# Minibinder variants against the pyocin activator PrtN

The target is the pyocin activator protein PrtN from Pseudomonadaceae.

Target sequence: MNTLFLLMAQYDGRAVIPIDRVCADYMHLTVEKFKRKRLDGEIDIPVVRLGADSQKAALGIHLKDLADYIDRQREKAAKEQNQLMGRAAKNGIVAKDIRPDTLYSHP

Starting binder: DSFDYAGFDGGKASPERRAEFKRFMFREGVALAKSYYRALRDGSVSEADKRKYRLDLGILLNAVPAVRRAYEAWVASQ

Predicted complex (target, then binder):
Amino acid sequence: MNTLFLLMAQYDGRAVIPIDRVCADYMHLTVEKFKRKRLDGEIDIPVVRLGADSQKAALGIHLKDLADYIDRQREKAAKEQNQLMGRAAKNGIVAKDIRPDTLYSHP
Amino acid sequence: DSFDYAGFDGGKASPERRAEFKRFMFREGVALAKSYYRALRDGSVSEADKRKYRLDLGILLNAVPAVRRAYEAWVASQ
């Protein structure tokens, strides 16, 4: 998969995306919950500062780091889905009734 | 078209540079969509990989409507 290419298409080639936009588009968390989950180690993605004037207002995520994070989460999701499909096939459960948590973090 | 990606930031790019970027994304996006189509028909590709390619293709076509239009026309001609 060419995740970086797709992010470039989505974000019109911007190198660094504001953290509030990444939270809305991918994390589905408030910025404050996202920051807390980073401190807790639940979300492993670098955050960079945008601009010089306001450090709290100027946080962003580099497209390459977002792409790498998405790829890691997709790999985890694929593993979990394959394990669930293996158990579901043995037990007669249809796979579409099983939904692993992938790119979206729980509060 | 050749495209100088080094140092490109769409948030700061001139309209001319953004047009170059969009042409690049279109050309490469169509090529990528065609590669997914071929991989999905390749008997040596695992079903797990085909599942990934179907998802990735869907994301690509939704992200770039011009690529979707060109891809669908090309598929119809196959």
């Amino acid at each position: 998969m060419n995740t970086l290419f797709l992010l470039m298409a989505q974000y019109d080639g911007r190198a660094v995306i504001p953290i509030d936009r990444v939270c809305a588009d991918y994390m589905h968390l408030t910025v404050e919950k996202f920051k807390r989950k980073r401190l807790d180690g639940e979300i492993d993605i670098p955050v960079v500062r945008l601009g010089a004037d306001s450090q709290k207002a100027a946080l962003g995520i580099h497209l390459k780091d977002l792409a790498d994070y998405i790829d890691r989460q997709r790999e985890k999701a694929a593993k979990e889905q394959n394990q669930l499909m293996g158990r579901a096939a043995k037990n007669g459960i249809v796979a579409k009734d099983i939904r692993p948590d992938t790119l979206y973090s729980h509060p | 078209d050749s495209f100088d990606y080094a140092g490109f930031d769409g948030g700061k790019a001139s309209p001319e540079r953004r047009a170059e970027f969009k042409r690049f994304m279109f050309r490469e996006g169509v090529a990528l969509a065609k590669s997914y189509y071929r991989a999905l028909r390749d008997g040596s590709v695992s079903e797990a990989d085909k599942r990934k390619y179907r998802l990735d293709l869907g994301i690509l076509l939704n992200a770039v409507p011009a690529v979707r239009r060109a891809y669908e026309a090309w598929v119809a001609s196959q």

All structures and binding effects described here are computed, and none has been measured.

## Around target Phe5, Met8 and Gly13

Step 1 changes binder Gly10 to Lys and Phe21 to Lys. Gly10, in a loop, shares a backbone hydrogen bond with target Gly13, while Phe21, in helix 1, rests against target Met8, Asp12 and Gly13. Predicted affinity falls sharply, and the start remains the running best. The variant has no reliable placement on the target. Losing the aromatic ring is a plausible cause, but either lysine could contribute.

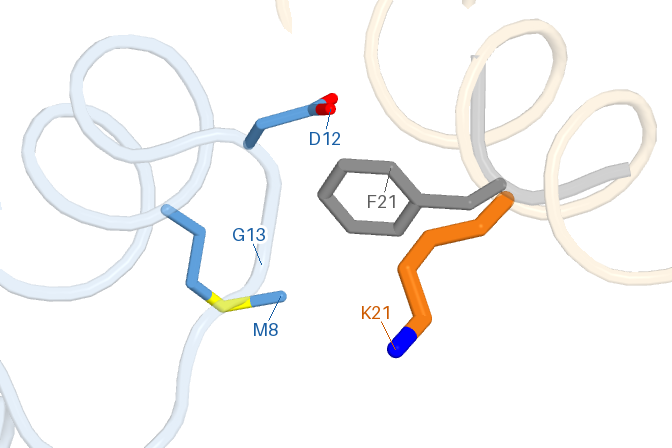
Binder Phe21 to Lys, overlaid on the earlier pose, with the old side chain gray, the new one orange and target Met8, Asp12 and Gly13 blue. Throughout, dashed lines are the polar contacts of just the one model drawn; the text goes by what most predictions agree on, which may be fewer bonds.

Step 2 changes binder Glu28 to Trp, at a helix 1 position lying against target Phe5. Predicted affinity stays about level, so Glu28 remains. The tryptophan reaches target Phe5 and Leu6, and binder Tyr5 and Phe24 also meet Phe5. However, binder Leu32 trades Phe5 for target Met1, and binder Ile59 and Leu60 lose their packing with Leu6. Gains and losses may cancel.

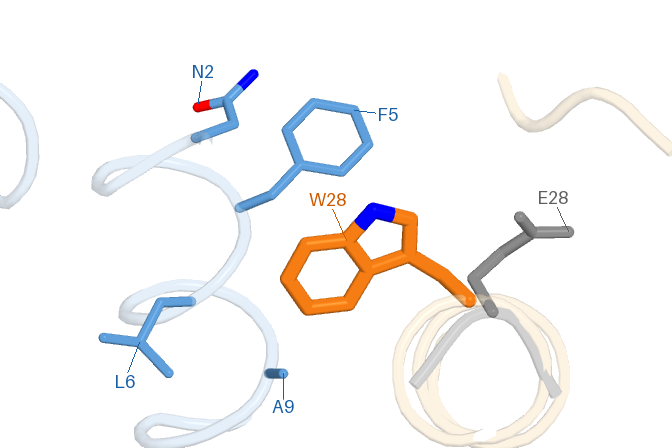
Binder Glu28 to Trp, with target Asn2, Phe5, Leu6 and Ala9.

Step 3 changes binder Met25 to Phe. This helix 1 methionine nestles among target Phe5, Met8 and Ala9. The variant is predicted to bind far worse and is dropped. Its bound arrangement is uncertain, but a rigid ring may be too bulky for a space that suits a flexible chain.

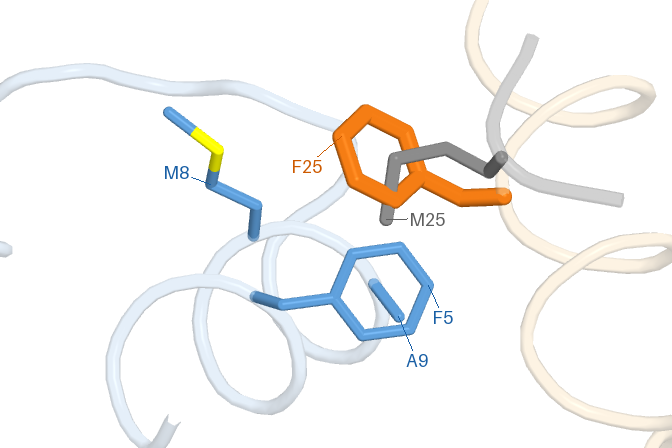
Binder Met25 to Phe, with target Phe5, Met8 and Ala9.

Step 4 changes the same binder residue, Met25, to Leu. Predicted binding is essentially unchanged, and methionine stays. Leucine keeps target Phe5 and Ala9 but misses Met8, while binder Phe24 picks up Phe5. The site seems to accept an aliphatic side chain close to methionine in size.

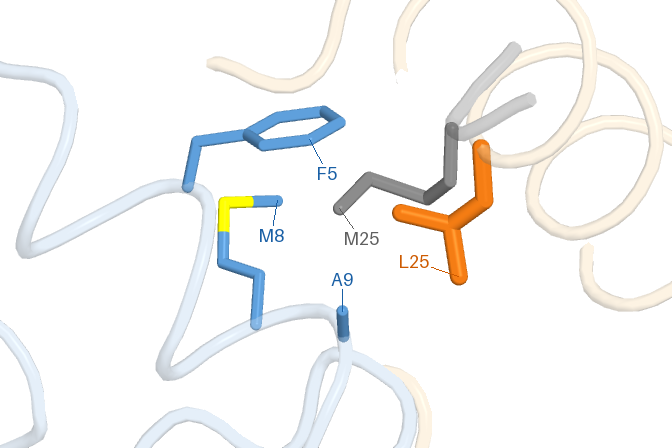
Binder Met25 to Leu, beside target Phe5, Met8 and Ala9.

Step 5 changes binder Phe8 to Trp and Gly29 to Gln. Phe8 leans from the loop onto target Gly13, and Gly29 in helix 1 grazes target Phe5. A large fall in predicted affinity rules the pair out. No dependable complex emerges. Both changes add bulk, so crowding at either site is possible.

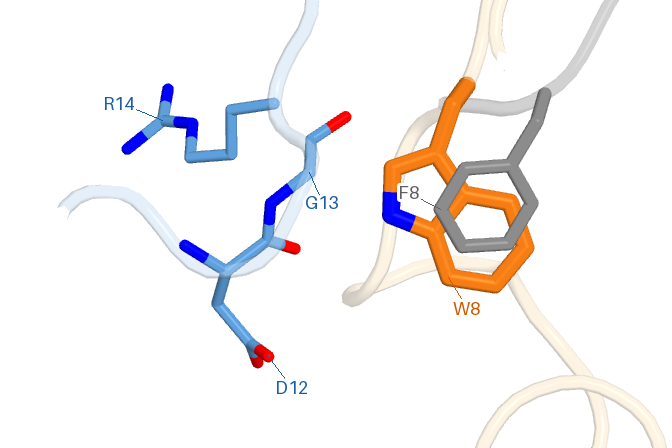
Binder Phe8 to Trp, overlaid on the earlier pose near target Asp12, Gly13 and Arg14.

## Target Leu6, Arg74 and the neighboring surface

Step 6 changes binder Leu60 to Val, where helix 2 meets target Leu6. The variant is predicted to bind worse, so leucine stays. The binder's position becomes uncertain. Valine is shorter and less favorable in a helix, and either property could matter.

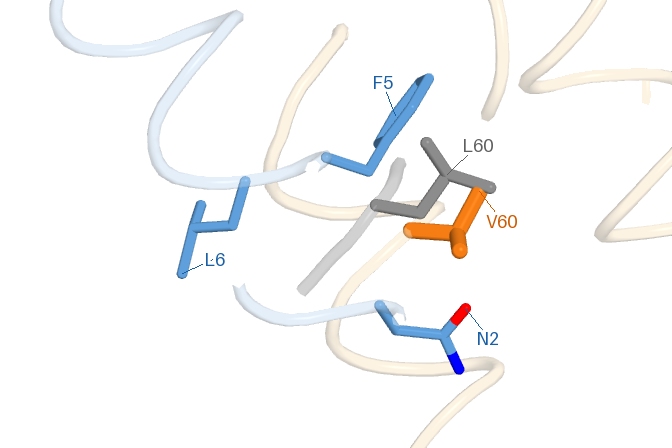
Binder Leu60 to Val, with target Asn2, Phe5 and Leu6.

Step 7 changes binder Asp9 to Asn and Phe21 to Val. Asp9, in the loop, contacts target Ala15, and Phe21 covers target Met8, Asp12 and Gly13. Predicted affinity falls steeply, and neither change is kept. The complex cannot be modelled with confidence. Together with step 1, this suggests that the ring at position 21 matters, though both steps include a second change.

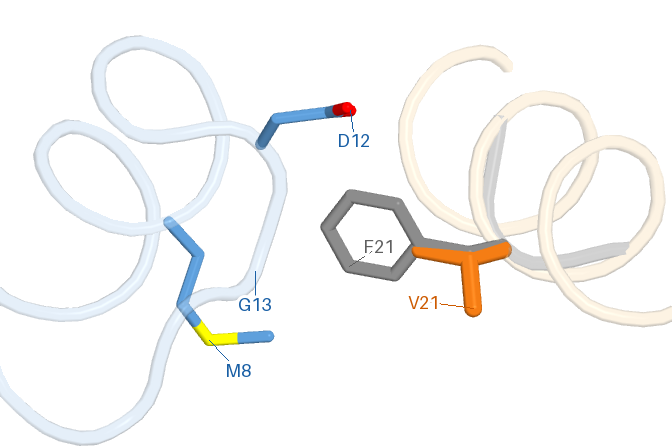
Binder Phe21 to Val, overlaid on the earlier pose near target Met8, Asp12 and Gly13.

Step 8 changes binder Lys52 to Arg and Ala63 to Gly, both in helix 2. Lys52 only brushes target Arg74, and Ala63 has no consistent partner. The pair is predicted to bind better and becomes the running best. Arg52 lies against Arg74 despite their like charges, and Gly63 skims target Ala9. Binder Phe24 gains target Phe5, while binder Leu60 loses its packing with target Leu6. The flat guanidinium groups of arginines can stack, which may help here, but this step cannot separate the two changes.

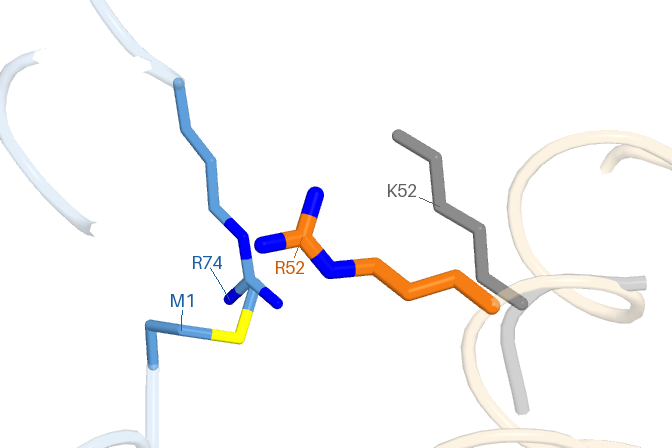
Binder Lys52 to Arg, with target Met1 and Arg74.

Step 9 changes binder Glu28 to Asp, shortening the acid beside target Phe5. Predicted affinity rises, and Asp28 is carried forward. It still meets Phe5, but the binder shifts. Binder Tyr5 moves from target Leu4 to Phe5, binder Phe8 gains target Met8, and the backbone of binder Ala6 hydrogen bonds to target Lys64. Binder Phe24 and Leu60 ease away from Phe5. The shorter side chain may let the binder's loop settle more favorably.

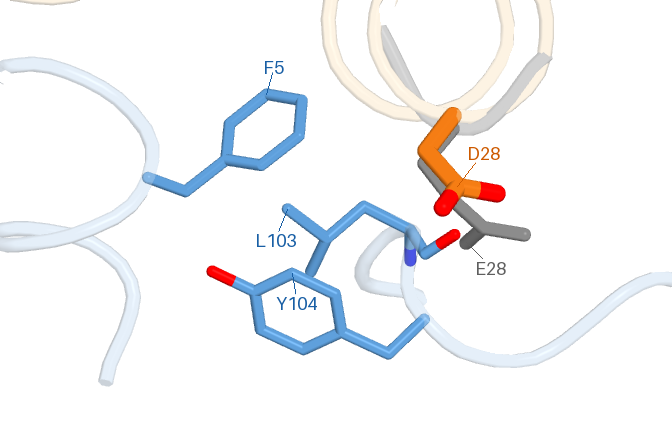
Binder Glu28 to Asp, with target Phe5, Leu103 and Tyr104.

Step 10 changes binder Ala48 to Glu, at a helix 2 position with no lasting target contact. There is no appreciable change in predicted affinity, and alanine stays. The binder shifts and the glutamate just reaches target Arg87, probably too loosely for the opposite charges to help.

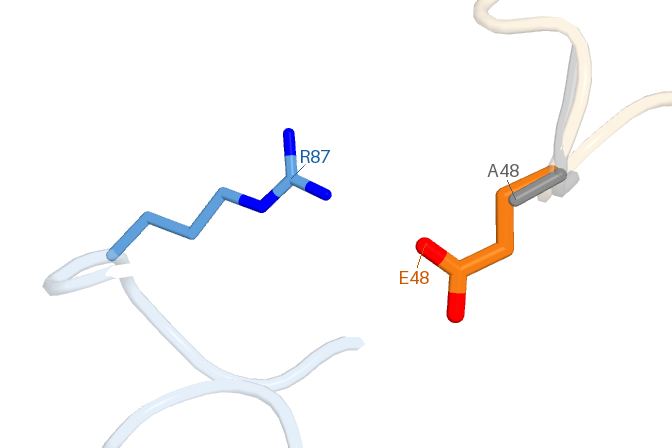
Binder Ala48 to Glu, with target Arg87.

Step 11 changes binder Asp56 to Glu and Leu60 to Gln. In helix 2, Asp56 touches target Leu6 and forms a salt bridge with target Arg74, while Leu60 now sits lightly against target Phe5, Leu6 and Ala9. The variant is predicted to bind much worse and is set aside. Glu56 keeps the same partners and Gln60 meets Phe5, in a shifted pose. A polar amide on a hydrophobic patch could be costly, as could a longer acid that displaces the helix.

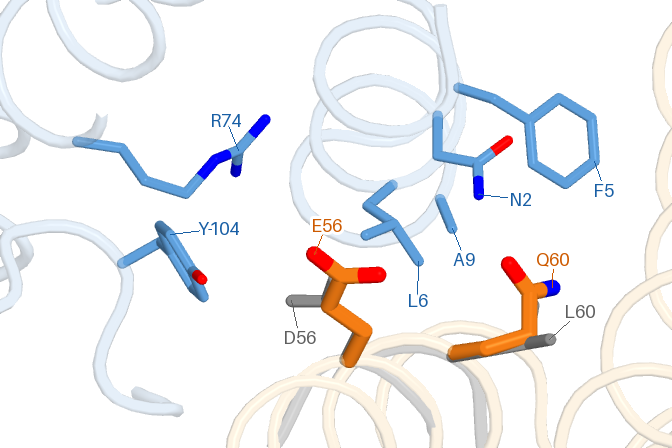
Binder Asp56 to Glu and Leu60 to Gln, with target residues including Phe5, Leu6, Ala9 and Arg74.

## The target's Gly13 loop and arginine patch

Step 12 changes binder Gly10 to Ala. In the running best, this glycine makes only faint contact with target Gly13. Predicted affinity rises, making this variant the running best. Ala10 both rests against Gly13 and shares a backbone hydrogen bond with it, and binder Asp9 bonds to the backbone of target Ala15. Elsewhere, binder Ala6 loses its bond to target Lys64, and binder Arg52 nears target Arg99. The methyl group probably adds packing and steadies the loop.

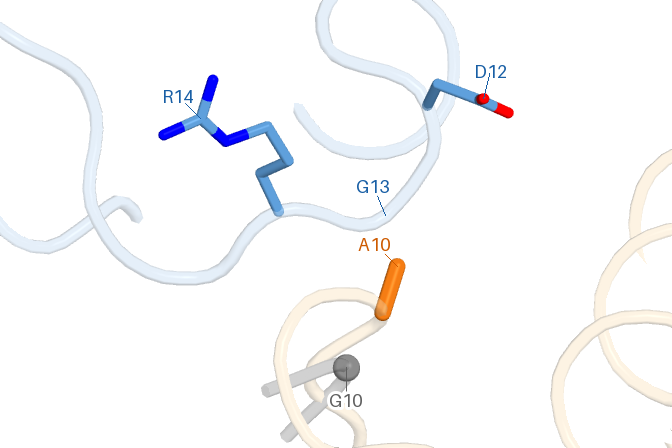
Binder Gly10 to Ala, with target Asp12, Gly13 and Arg14.

Step 13 changes binder Arg52 to Lys. The arginine lies against target Arg74 and close to Arg99. With lysine the design is predicted to bind worse, so Arg52 stays. The binder shifts, and Lys52 scarcely reaches Arg74. Since the charge is the same, arginine's shape and reach seem to be what count. This supports a role for Arg52 in step 8 and leaves that of Gly63 open.

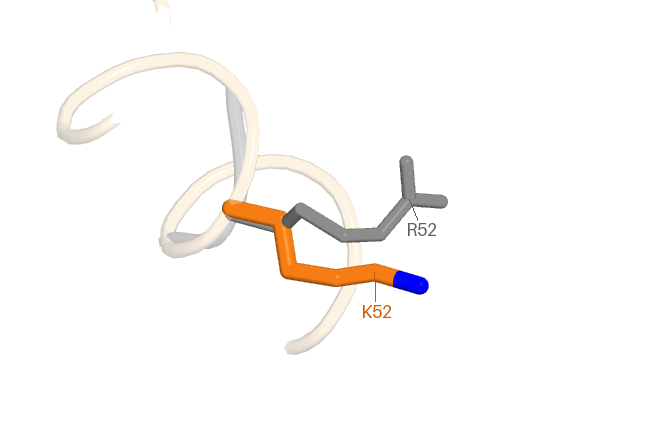
Binder Arg52 to Lys, with no target residue near enough to be drawn.

Step 14 changes binder Phe8 to Thr and Asp28 to Leu. Phe8 covers target Met8 and Gly13, and Asp28 adjoins target Phe5. Predicted affinity falls a long way, and both changes are discarded. No trustworthy pose is available to explain this. Removing the ring could strip packing from the loop, or leucine could undo the shift seen with Asp28.

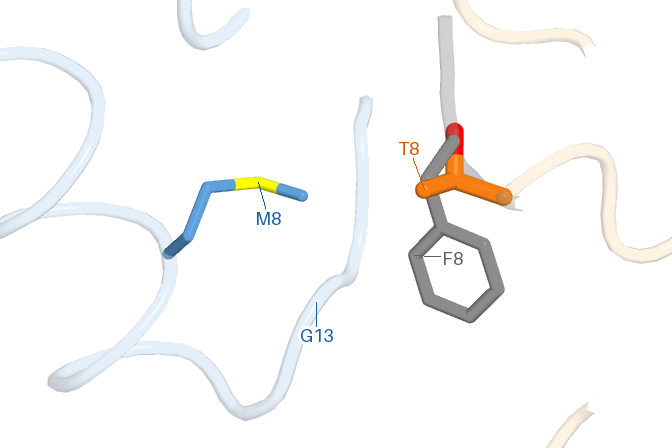
Binder Phe8 to Thr, overlaid on the earlier pose near target Met8 and Gly13.

Step 15 changes binder Asp56 to Pro, replacing the acid that touches target Leu6 and pairs with Arg74. The variant is predicted to bind worse and is not kept. In a shifted pose, proline contacts target Leu6 and Tyr104, but the salt bridge is gone and binder Arg52 leaves Arg74. The acid may help hold the two arginines together, although proline could also distort helix 2.

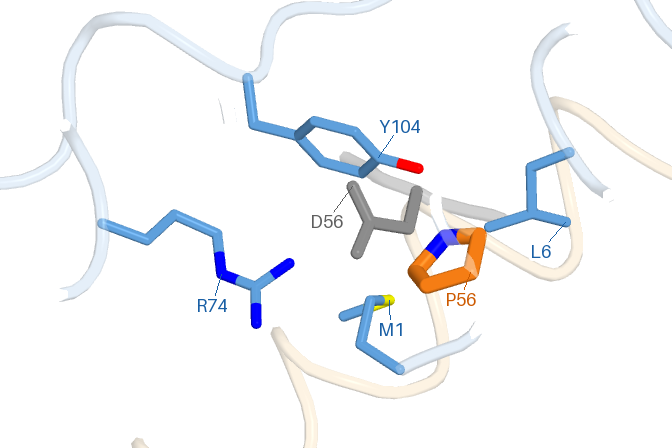
Binder Asp56 to Pro, with target Met1, Leu6, Arg74 and Tyr104.

## Around target Pro100, Ala9 and Gln10

Step 16 changes binder Tyr53 to Val. This helix 2 tyrosine hydrogen bonds to target Arg99 and rests on Pro100. Predicted affinity holds roughly steady, and tyrosine stays. Valine contacts target Ile98 instead, binder Arg52 moves away from Arg99, and binder Ile59 loses target Gln10. New packing and reduced repulsion may offset the losses.

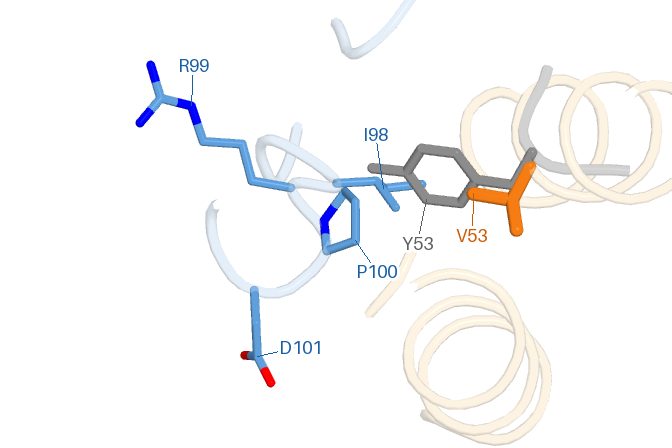
Binder Tyr53 to Val, with target Ile98, Arg99, Pro100 and Asp101.

Step 17 changes binder Val64 to Met, at a loop position against target Ala9. The design is predicted to bind far worse, and valine is retained. Methionine reaches target Phe5 as well as Ala9, and the binder shifts. Binder Leu32 and Leu60 gain target Asn2 and Leu6, respectively, but binder Met25, Asp56 and Ile59 lose target Met8, Leu6 and Gln10. The longer chain may lever the binder out of its preferred seat.

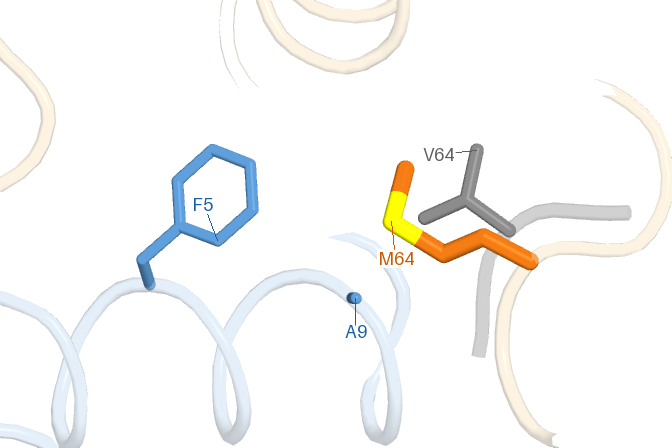
Binder Val64 to Met, with target Phe5 and Ala9.

Step 18 changes binder Ile59 to Thr, where helix 2 contacts target Leu6 and Gln10. Predicted binding is about the same, and isoleucine stays. Threonine keeps Leu6 and loses Gln10, suggesting that the latter contact contributes little.

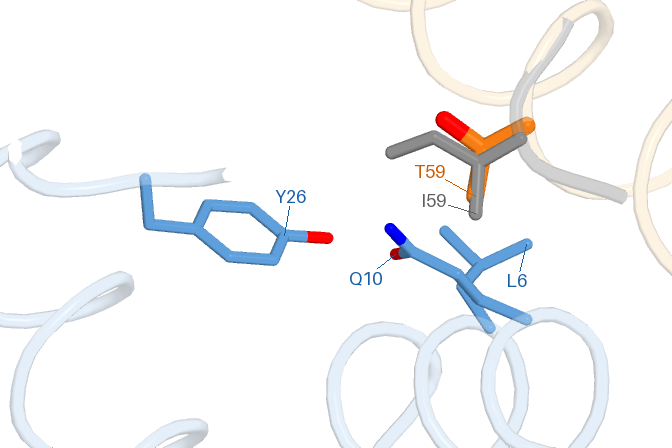
Binder Ile59 to Thr, with target Leu6, Gln10 and Tyr26.

## The interface as a whole

The overall best is the step 12 design, which carries Gly10 to Ala, Glu28 to Asp, Lys52 to Arg and Ala63 to Gly. It is predicted to bind far better than the start, and its interface is modelled with confidence.

Final binder: DSFDYAGFDAGKASPERRAEFKRFMFRDGVALAKSYYRALRDGSVSEADKRRYRLDLGILLNGVPAVRRAYEAWVASQ

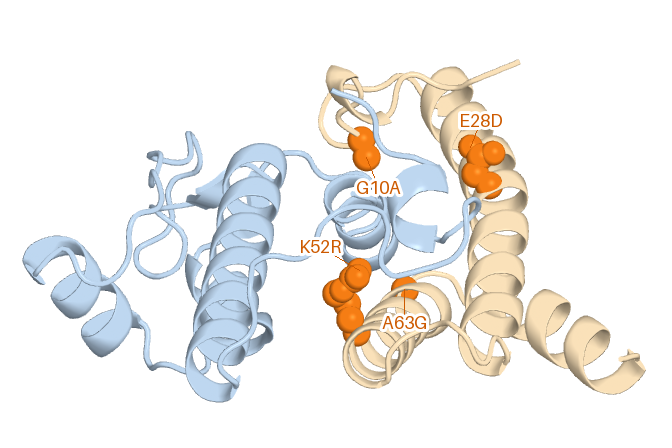
The final complex, with the target pale blue, the binder pale orange and side chains that differ from the start as orange spheres.

The predictions favor closely fitted, mostly hydrophobic cover for target Phe5, Leu6, Met8 and Ala9. On the binder, that means methionine or leucine at 25, leucine at 60 and compact valine at 64, with isoleucine or threonine at 59. At 28, short aspartate is preferred to glutamate. Around target Gly13, they favor binder Ala10 alongside the hydrogen-bonding Asp9. Binder Phe8 and Phe21 appear worth keeping, though neither is changed alone.

At target Arg74, the favored binder arrangement is Asp56 for the salt bridge with Arg52 packed nearby. Binder Lys22 and Asp49 form further salt bridges with target Asp12 and Arg99, and binder Leu32, Tyr36 and Ala39 surround target Pro100, but their contributions are untested. Binder positions 48 and 53 tolerate the changes tried.

The predictions argue against an aromatic ring at binder position 25, a longer chain at 64, valine at 60, proline at 56 and lysine at 52. On this surface, a side chain that reaches more of the target is not necessarily favored, particularly when its neighbors lose their fit.